Scientist: Which surface of the target does this minibinder cover? The target is a GTA-gp10 family protein: MSTPPKRAPRPRRAVAPRAGRAASPDRGEHEIELAGVTYLLRPSHAAMQTIEIETGHSLLALMRMANGGDLTLEVIGIMLAELIRAGADADDQATRHVSPEKIGELAYEQGLPRIIARLTVLLADAISGGRDAEGNAKAAPTMTSGDAGAA

The starting binder has 84 residues: MSEEELQRLKRELFALKDRVVEADRIGDATPESIREVAYLKRKLLEIKEKIKDDKSQEAEIMDMLINAPLTLIQIIQEEQAAMQ

A model of the two together, with the target as the first chain:
Amino acid sequence: MSTPPKRAPRPRRAVAPRAGRAASPDRGEHEIELAGVTYLLRPSHAAMQTIEIETGHSLLALMRMANGGDLTLEVIGIMLAELIRAGADADDQATRHVSPEKIGELAYEQGLPRIIARLTVLLADAISGGRDAEGNAKAAPTMTSGDAGAA
Amino acid sequence: MSEEELQRLKRELFALKDRVVEADRIGDATPESIREVAYLKRKLLEIKEKIKDDKSQEAEIMDMLINAPLTLIQIIQEEQAAMQ
């Protein structure tokens, strides 16, 4: 167990309020800051399935679009909103019901290059079998696309 | 390559990816952070080289898993340079 992170480099943004608990990098959890609020991103099977339905693209297609710089604001907003909703605490109704349109607007204002890069890393995890059905990191991913726990 | 080697590389890749995300969260340009990011870049490129000749769909997915944190590293390094 390493020492407390007191000697770690300073957080990227000081004192950003959080919508929910902090992401644990040790568990492969992600987070993102929008308009001064930090949101947990949870790639649960349900969130990923909703993303496919609402965007009309398979996860692999989205990954290729992300790597090619082809994600649109509409798609980014849908992806972020579903990931944020899935990461929200059960009693946080505002976060559980964020709209894709508002989230897309906030993402645009925050700066798309970093947001797209963070989404790409998350999506790569999900595609590679790096997540269980609840969206938590797995210790030993396989090279199959099917380890999302949909069964 | 062998299934055992591939699984070892995936485990290493997942650990490296987590460290890249953490470096992005930290977001500073201390000598330590710059060295960490450079190290992570080198390790990711080493894995990419090891799988480069595999033409399977599995290798394509692995390559995207490698390229994703490399893209984030590019942004991190640009920001670190701007801070200096």
């Amino acid at each position: 167990m390493s020492t407390p992170p007191k000697r770690a480099p300073r957080p990227r943004r000081a004192v950003a309020p959080r919508a929910g608990r902090a992401a644990s990098p040790d568990r492969g959890e992600h987070e993102i800051e929008l308009a001064g609020v930090t949101y947990l991103l949870r790639p649960s099977h349900a969130a990923m399935q909703t993303i496919e339905i609402e965007t009309g693209h398979s996860l692999l297609a989205l990954m290729r679009m992300a790597n090619g710089g082809d994600l649109t604001l509409e798609v980014i907003g849908i992806m972020l909103a579903e990931l944020i909703r899935a990461g929200a605490d059960a009693d946080d109704q505002a976060t559980r019901h964020v709209s894709p349109e508002k989230i897309g607007e906030l993402a645009y204002e925050q700066g798309l290059p970093r947001i797209i890069a963070r989404l790409t890393v998350l999506l790569a995890d999900a595609i590679s079998g790096g997540r269980d059905a609840e969206g938590n990191a797995k210790a030993a991913p396989t090279m199959t696309s099917g380890d999302a726990g949909a069964a | 390559m062998s299934e055992e080697e591939l699984q070892r590389l995936k485990r290493e890749l997942f650990a490296l990816k987590d460290r890249v995300v953490e470096a992005d969260r930290i977001g500073d340009a201390t000598p330590e952070s710059i060295r960490e990011v450079a190290y992570l870049k080198r390790k990711l490129l080493e894995i990419k080289e090891k799988i480069k000749d595999d033409k399977s769909q599995e290798a394509e997915i692995m390559d995207m898993l490698i390229n994703a944190p490399l893209t984030l590293i590019q942004i991190i390094q640009e920001e670190q340079a701007a801070m200096q």

Colleague: Its first and third helices cover a largely helical patch, where nonpolar side chains lie among arginines. All structures and binding effects here are computed predictions, not measurements. Each mutant is built on the running best, initially the starting binder, and compared with it.

Scientist: Binder Ile61, in helix 3, rests against target Ser128. Does Ile61Val make a better predicted binder?

Colleague: No, it's about the same, so isoleucine stays. Valine only grazes target Leu60 and Ile127, suggesting the Ser128 contact matters little.

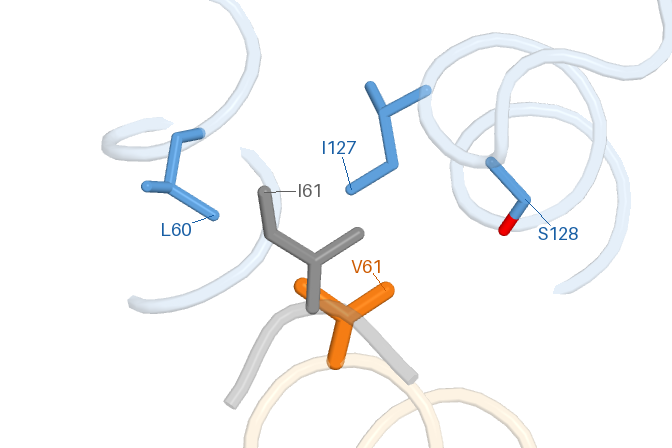
Ile61Val, with the old side chain gray, the new one orange, and target Leu60, Ile127 and Ser128 blue. These views use one predicted model apiece and draw its polar contacts as dashes; the description keeps to bonds found in a majority of the models.

Scientist: Binder Asp18, in helix 1, has no steady target contact. Is predicted binding lower or higher after Asp18Leu?

Colleague: Lower. Leucine finds no partner either. The binder shifts and its Phe14 leaves target Ser128, so the cost may be indirect.

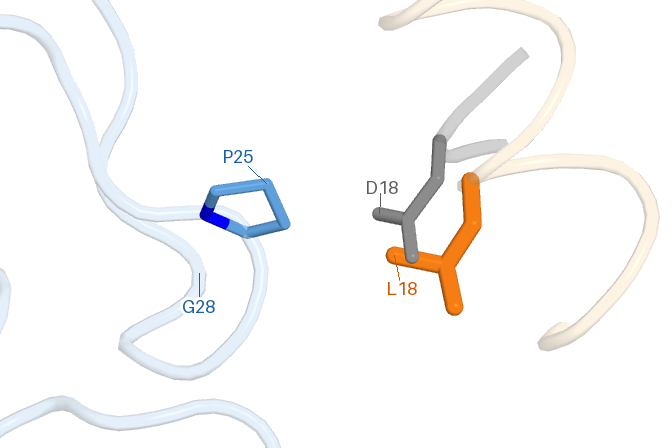
Asp18Leu, with target Pro25 and Gly28.

Scientist: Binder Arg11, in helix 1, also lacks steady contact. Should I expect Arg11Tyr to boost binding?

Colleague: No, expect essentially no change. Tyrosine reaches target Pro141, apparently to little benefit, and isn't kept.

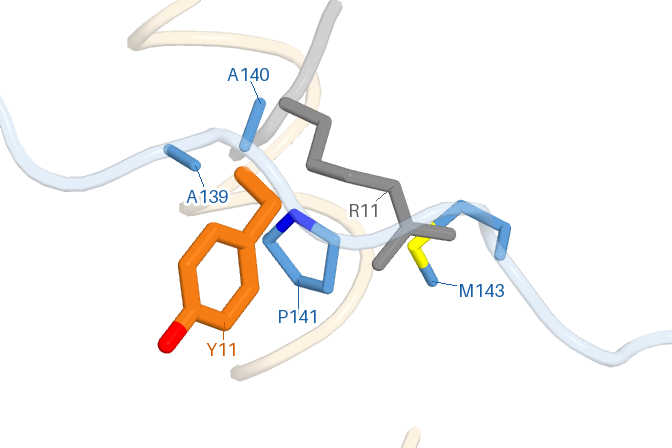
Arg11Tyr, with target Pro141 and Met143.

Scientist: Binder Met64, in helix 3, lies against target Met63 and Arg64. Does Met64Arg improve the binder in the predictions?

Colleague: No, it makes it far worse. The new arginine sits near target Arg64, which loses its salt bridge to binder Glu60. Repulsion probably replaces useful packing.

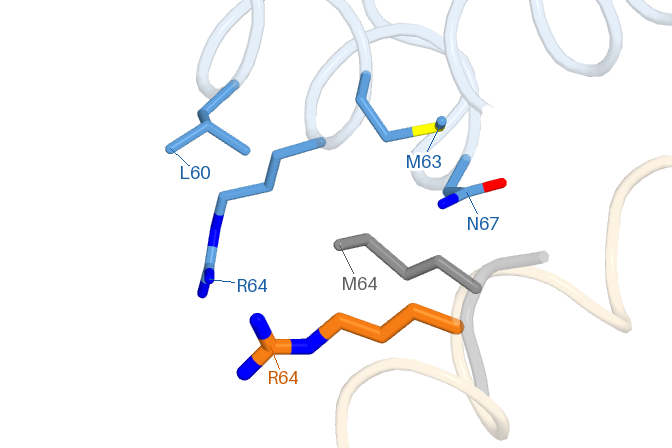
Met64Arg, with target Met63 and Arg64.

Scientist: Binder Ala68, one turn along, touches target Thr120 and Val121. Is modelled binding lower or higher after Ala68Ile?

Colleague: Far lower, and the binder can't be placed reliably. The branched side chain may be too bulky for this close approach.

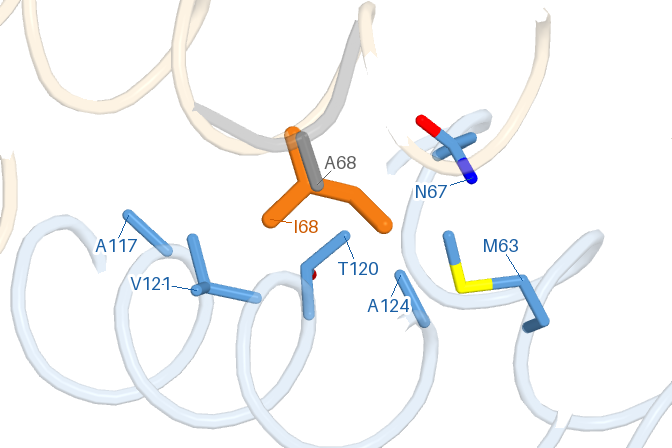
Ala68Ile laid onto the earlier pose, with target Thr120 and Val121.

Scientist: Should I expect a boost from Ala68Asn, at that same spot?

Colleague: No, expect a steep decline. Asparagine keeps both contacts and hydrogen-bonds to target Asn67 and the Thr120 backbone, but binder Leu72 slips off target Arg118. Both substitutions suggest that extra size is costly here.

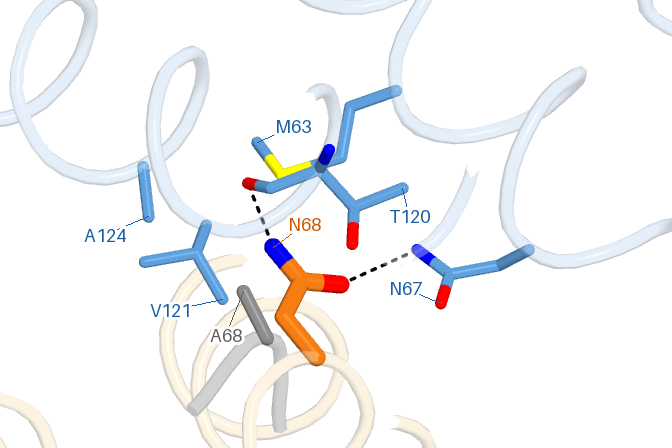
Ala68Asn, with target Asn67, Thr120 and Val121.

Scientist: Binder Leu72, in helix 3, sits on target Ala117 and Arg118. Does Leu72Lys make a better predicted binder?

Colleague: No, a far worse one, with no dependable binding arrangement. Lysine probably sacrifices nonpolar packing while bringing positive charge beside an arginine.

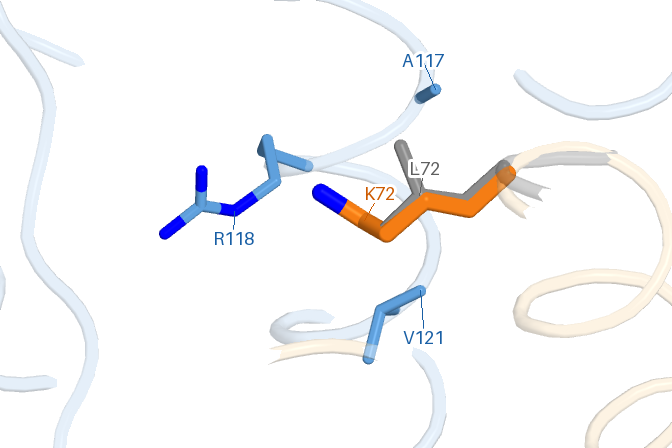
Leu72Lys laid onto the earlier pose, with target Ala117 and Arg118.

Scientist: Binder Asp24, in helix 1, forms salt bridges with target Arg12, Arg114 and Arg118, plus a backbone hydrogen bond to Arg12. Is computed binding lower or higher after Asp24Ser?

Colleague: Lower. Serine manages only a hydrogen bond to target Arg118. The arginine cluster seems to favor a negative charge.

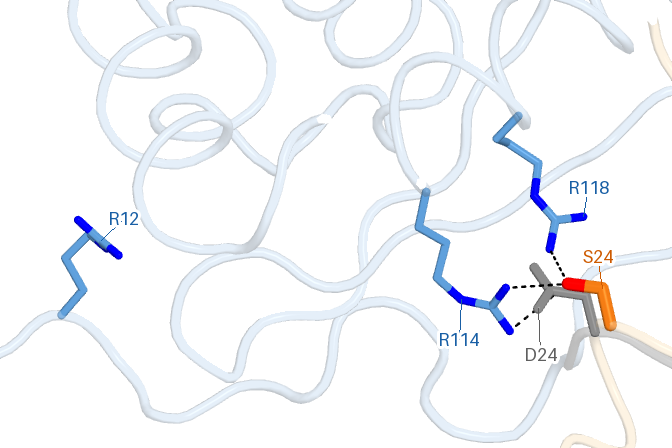
Asp24Ser, with target Arg12, Arg114 and Arg118.

Scientist: Binder Met62, in helix 3, makes no lasting target contact. Should I expect Met62Gln to boost binding?

Colleague: No, expect a large drop, with the binder's placement uncertain. Interface contacts don't explain it; perhaps methionine supports the binder's own fold.

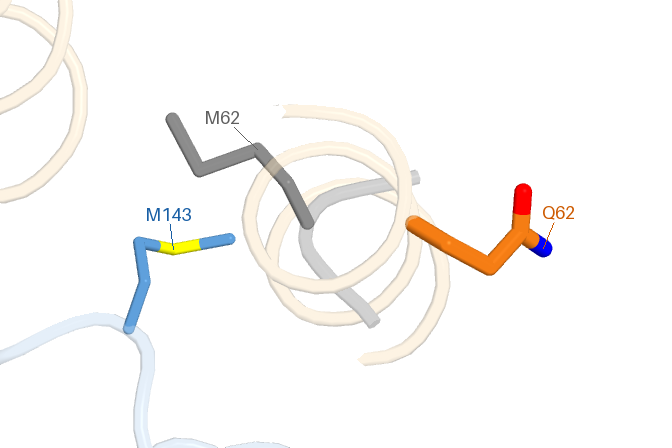
Met62Gln laid onto the earlier pose, with target Met143.

Scientist: Binder Glu79, late in helix 3, forms a salt bridge with target Arg114. Does Glu79Asp improve predicted binding?

Colleague: No, it's essentially no different, so glutamate stays. Aspartate keeps the bridge, suggesting either acid can reach.

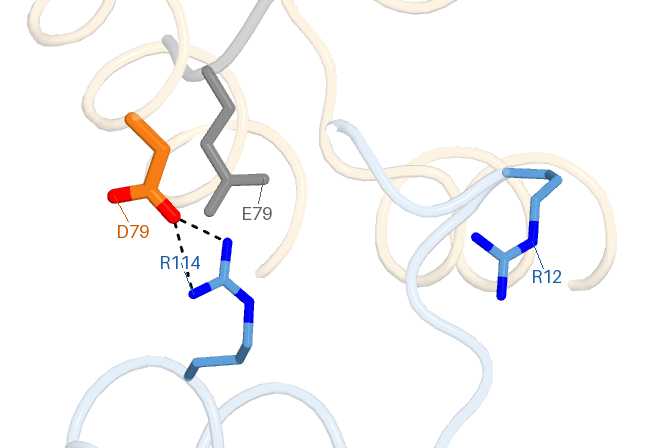
Glu79Asp, with target Arg12 and Arg114.

Scientist: Binder Phe14, in helix 1, leans on target Ser128 and Gly130. Is predicted binding lower or higher after Phe14Tyr?

Colleague: Far higher, and this mutant becomes the running best. Tyrosine hydrogen-bonds to the target's Ala124 backbone and Ser128, and rests against its Asp125. As the binder shifts, its Ile61 gains target Leu60 and Met63, and its Met64 gains target Asn67, though some packing elsewhere is lost. The added hydroxyl probably anchors the ring, helping seat helix 3 as well.

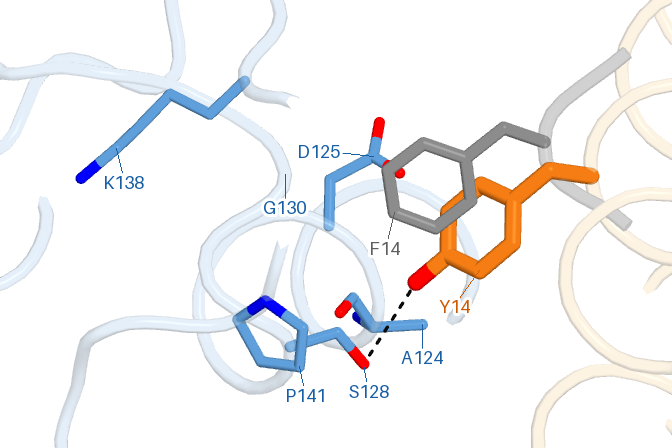
Phe14Tyr, with target Ala124, Asp125 and Ser128.

Scientist: With Tyr14 carried forward, binder Gln57 in helix 3 just brushes target Leu60 and Arg64. Should I expect Gln57Glu to boost binding?

Colleague: No, expect a sharp decline. Glutamate grazes only target Leu60, forming no salt bridge with the arginine. Binder Ile61, Leu65 and Ala68 lose some packing, which may explain the cost.

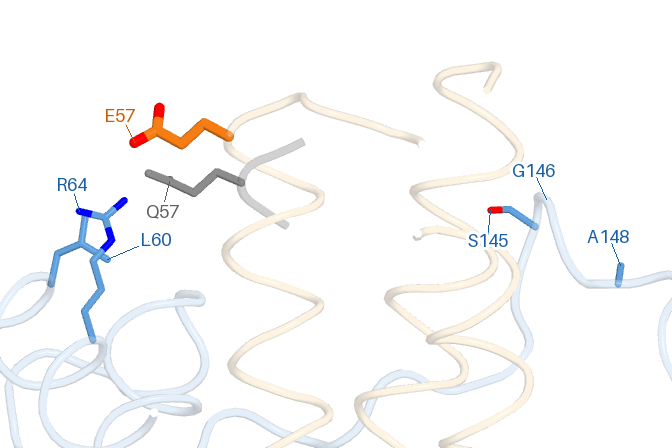
Gln57Glu, with target Leu60 and Arg64.

Scientist: Does Gln57Leu, replacing that same lightly touching glutamine, make a better predicted binder?

Colleague: No, a much worse one, without a trustworthy placement. A neutral polar side chain may suit this edge, though such faint contacts hardly explain the size of the loss.

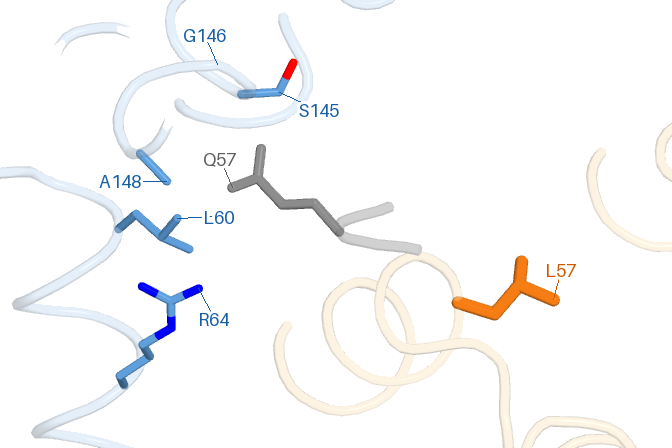
Gln57Leu laid onto the earlier pose, with target Leu60 and Arg64.

Scientist: Binder Glu60, in helix 3, has that salt bridge with target Arg64. Is modelled binding lower or higher after Glu60Ile?

Colleague: Far lower. Isoleucine holds no steady contact, and neighboring binder Ile61 loses target Leu60 and Met63. The bridge likely helps position this stretch of helix.

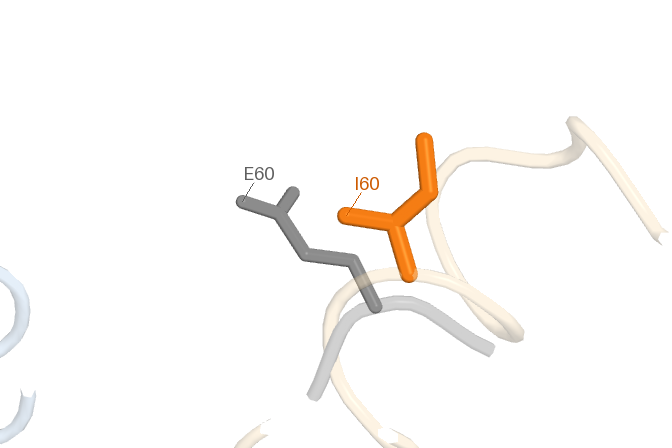
Glu60Ile, with the old binder laid onto the new pose.

Scientist: Binder Leu65, midway along helix 3, nestles against target Val121 and Ala124. Should I expect Leu65Phe to boost binding?

Colleague: No, expect a large decline. Of those two, phenylalanine keeps only Ala124, and binder Met64 loses target Met63. The larger, flat ring probably fits poorly between the helices.

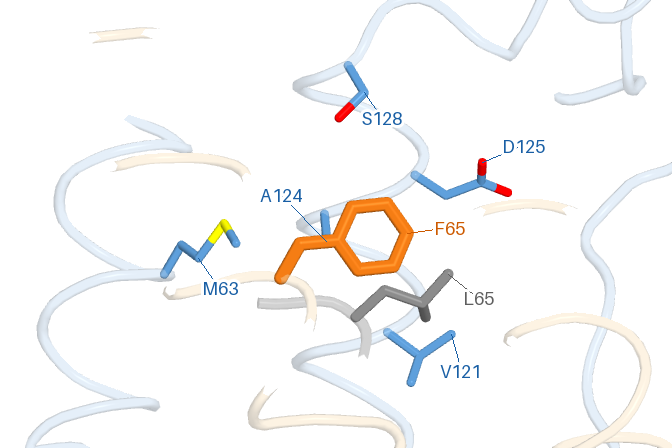
Leu65Phe, with target Met63, Val121 and Ala124.

Scientist: Binder Lys17, in helix 1, lies along target Val121 and forms a salt bridge with target Asp125. Does Lys17Met make a better predicted binder?

Colleague: No, a far worse one. Methionine touches target Ala124 instead, and the packing of helix 3 rearranges. Lysine seems suited because it offers both a hydrocarbon stem and a charged tip.

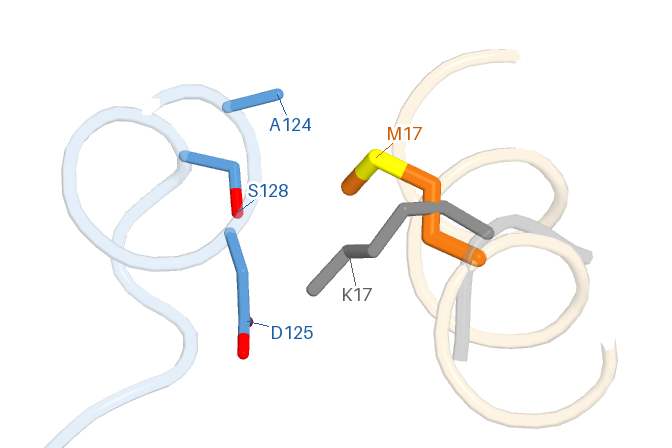
Lys17Met, with the old binder laid onto the new pose beside target Ala124, Asp125 and Ser128.

Scientist: Binder Pro69, in helix 3, now only skims target Val121. Is predicted binding lower or higher after Pro69Leu?

Colleague: Higher, making this the running best. Leucine also just skims that valine, so contacts don't explain the gain. Proline lacks the backbone hydrogen needed for helical hydrogen bonding, and replacing it may steady the helix.

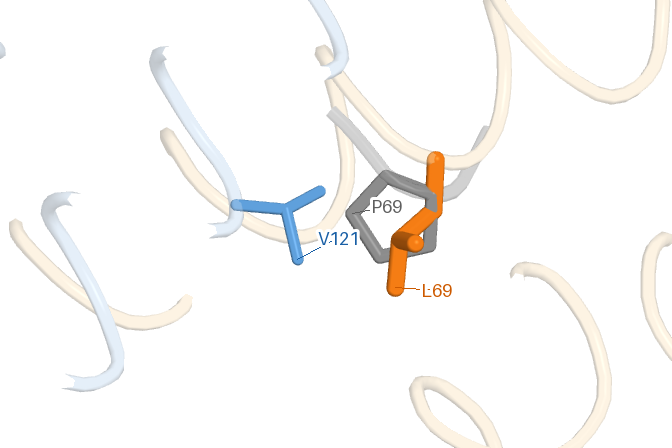
Pro69Leu, with target Val121.

Scientist: Which design is best overall?

Colleague: Phe14Tyr/Pro69Leu, predicted to bind far better than the start, with a confidently modelled interface: MSEEELQRLKRELYALKDRVVEADRIGDATPESIREVAYLKRKLLEIKEKIKDDKSQEAEIMDMLINALLTLIQIIQEEQAAMQ

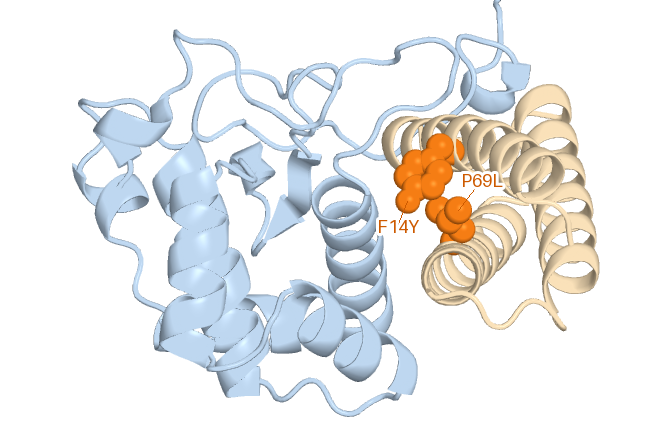
The whole final complex, with the target pale blue, the binder pale orange, and the Phe14Tyr/Pro69Leu side chains as orange spheres.

Scientist: So what does this target want from a binder?

Colleague: The predictions favor a closely fitted nonpolar face on helix 3. Binder Ile61 and Met64 cover the patch around target Met63, while binder Leu65, a small Ala68 and Leu72 follow the target helix bearing Ala117, Val121 and Ala124. On helix 1, they favor Tyr14, which hydrogen-bonds to the target's Ala124 backbone.

Around that core, they favor complementary charges: binder Lys17 for target Asp125, binder Glu60 for target Arg64, and binder Asp24 for target Arg114 and Arg118, with either acid tolerated at binder position 79. They also prefer binder Leu69 to proline, and favor keeping binder Asp18, Gln57 and Met62 despite little or no contact.

They disfavor added bulk at binder positions 65 and 68, positive charge at 64 and 72, and loss of charge at 17, 24 and 60.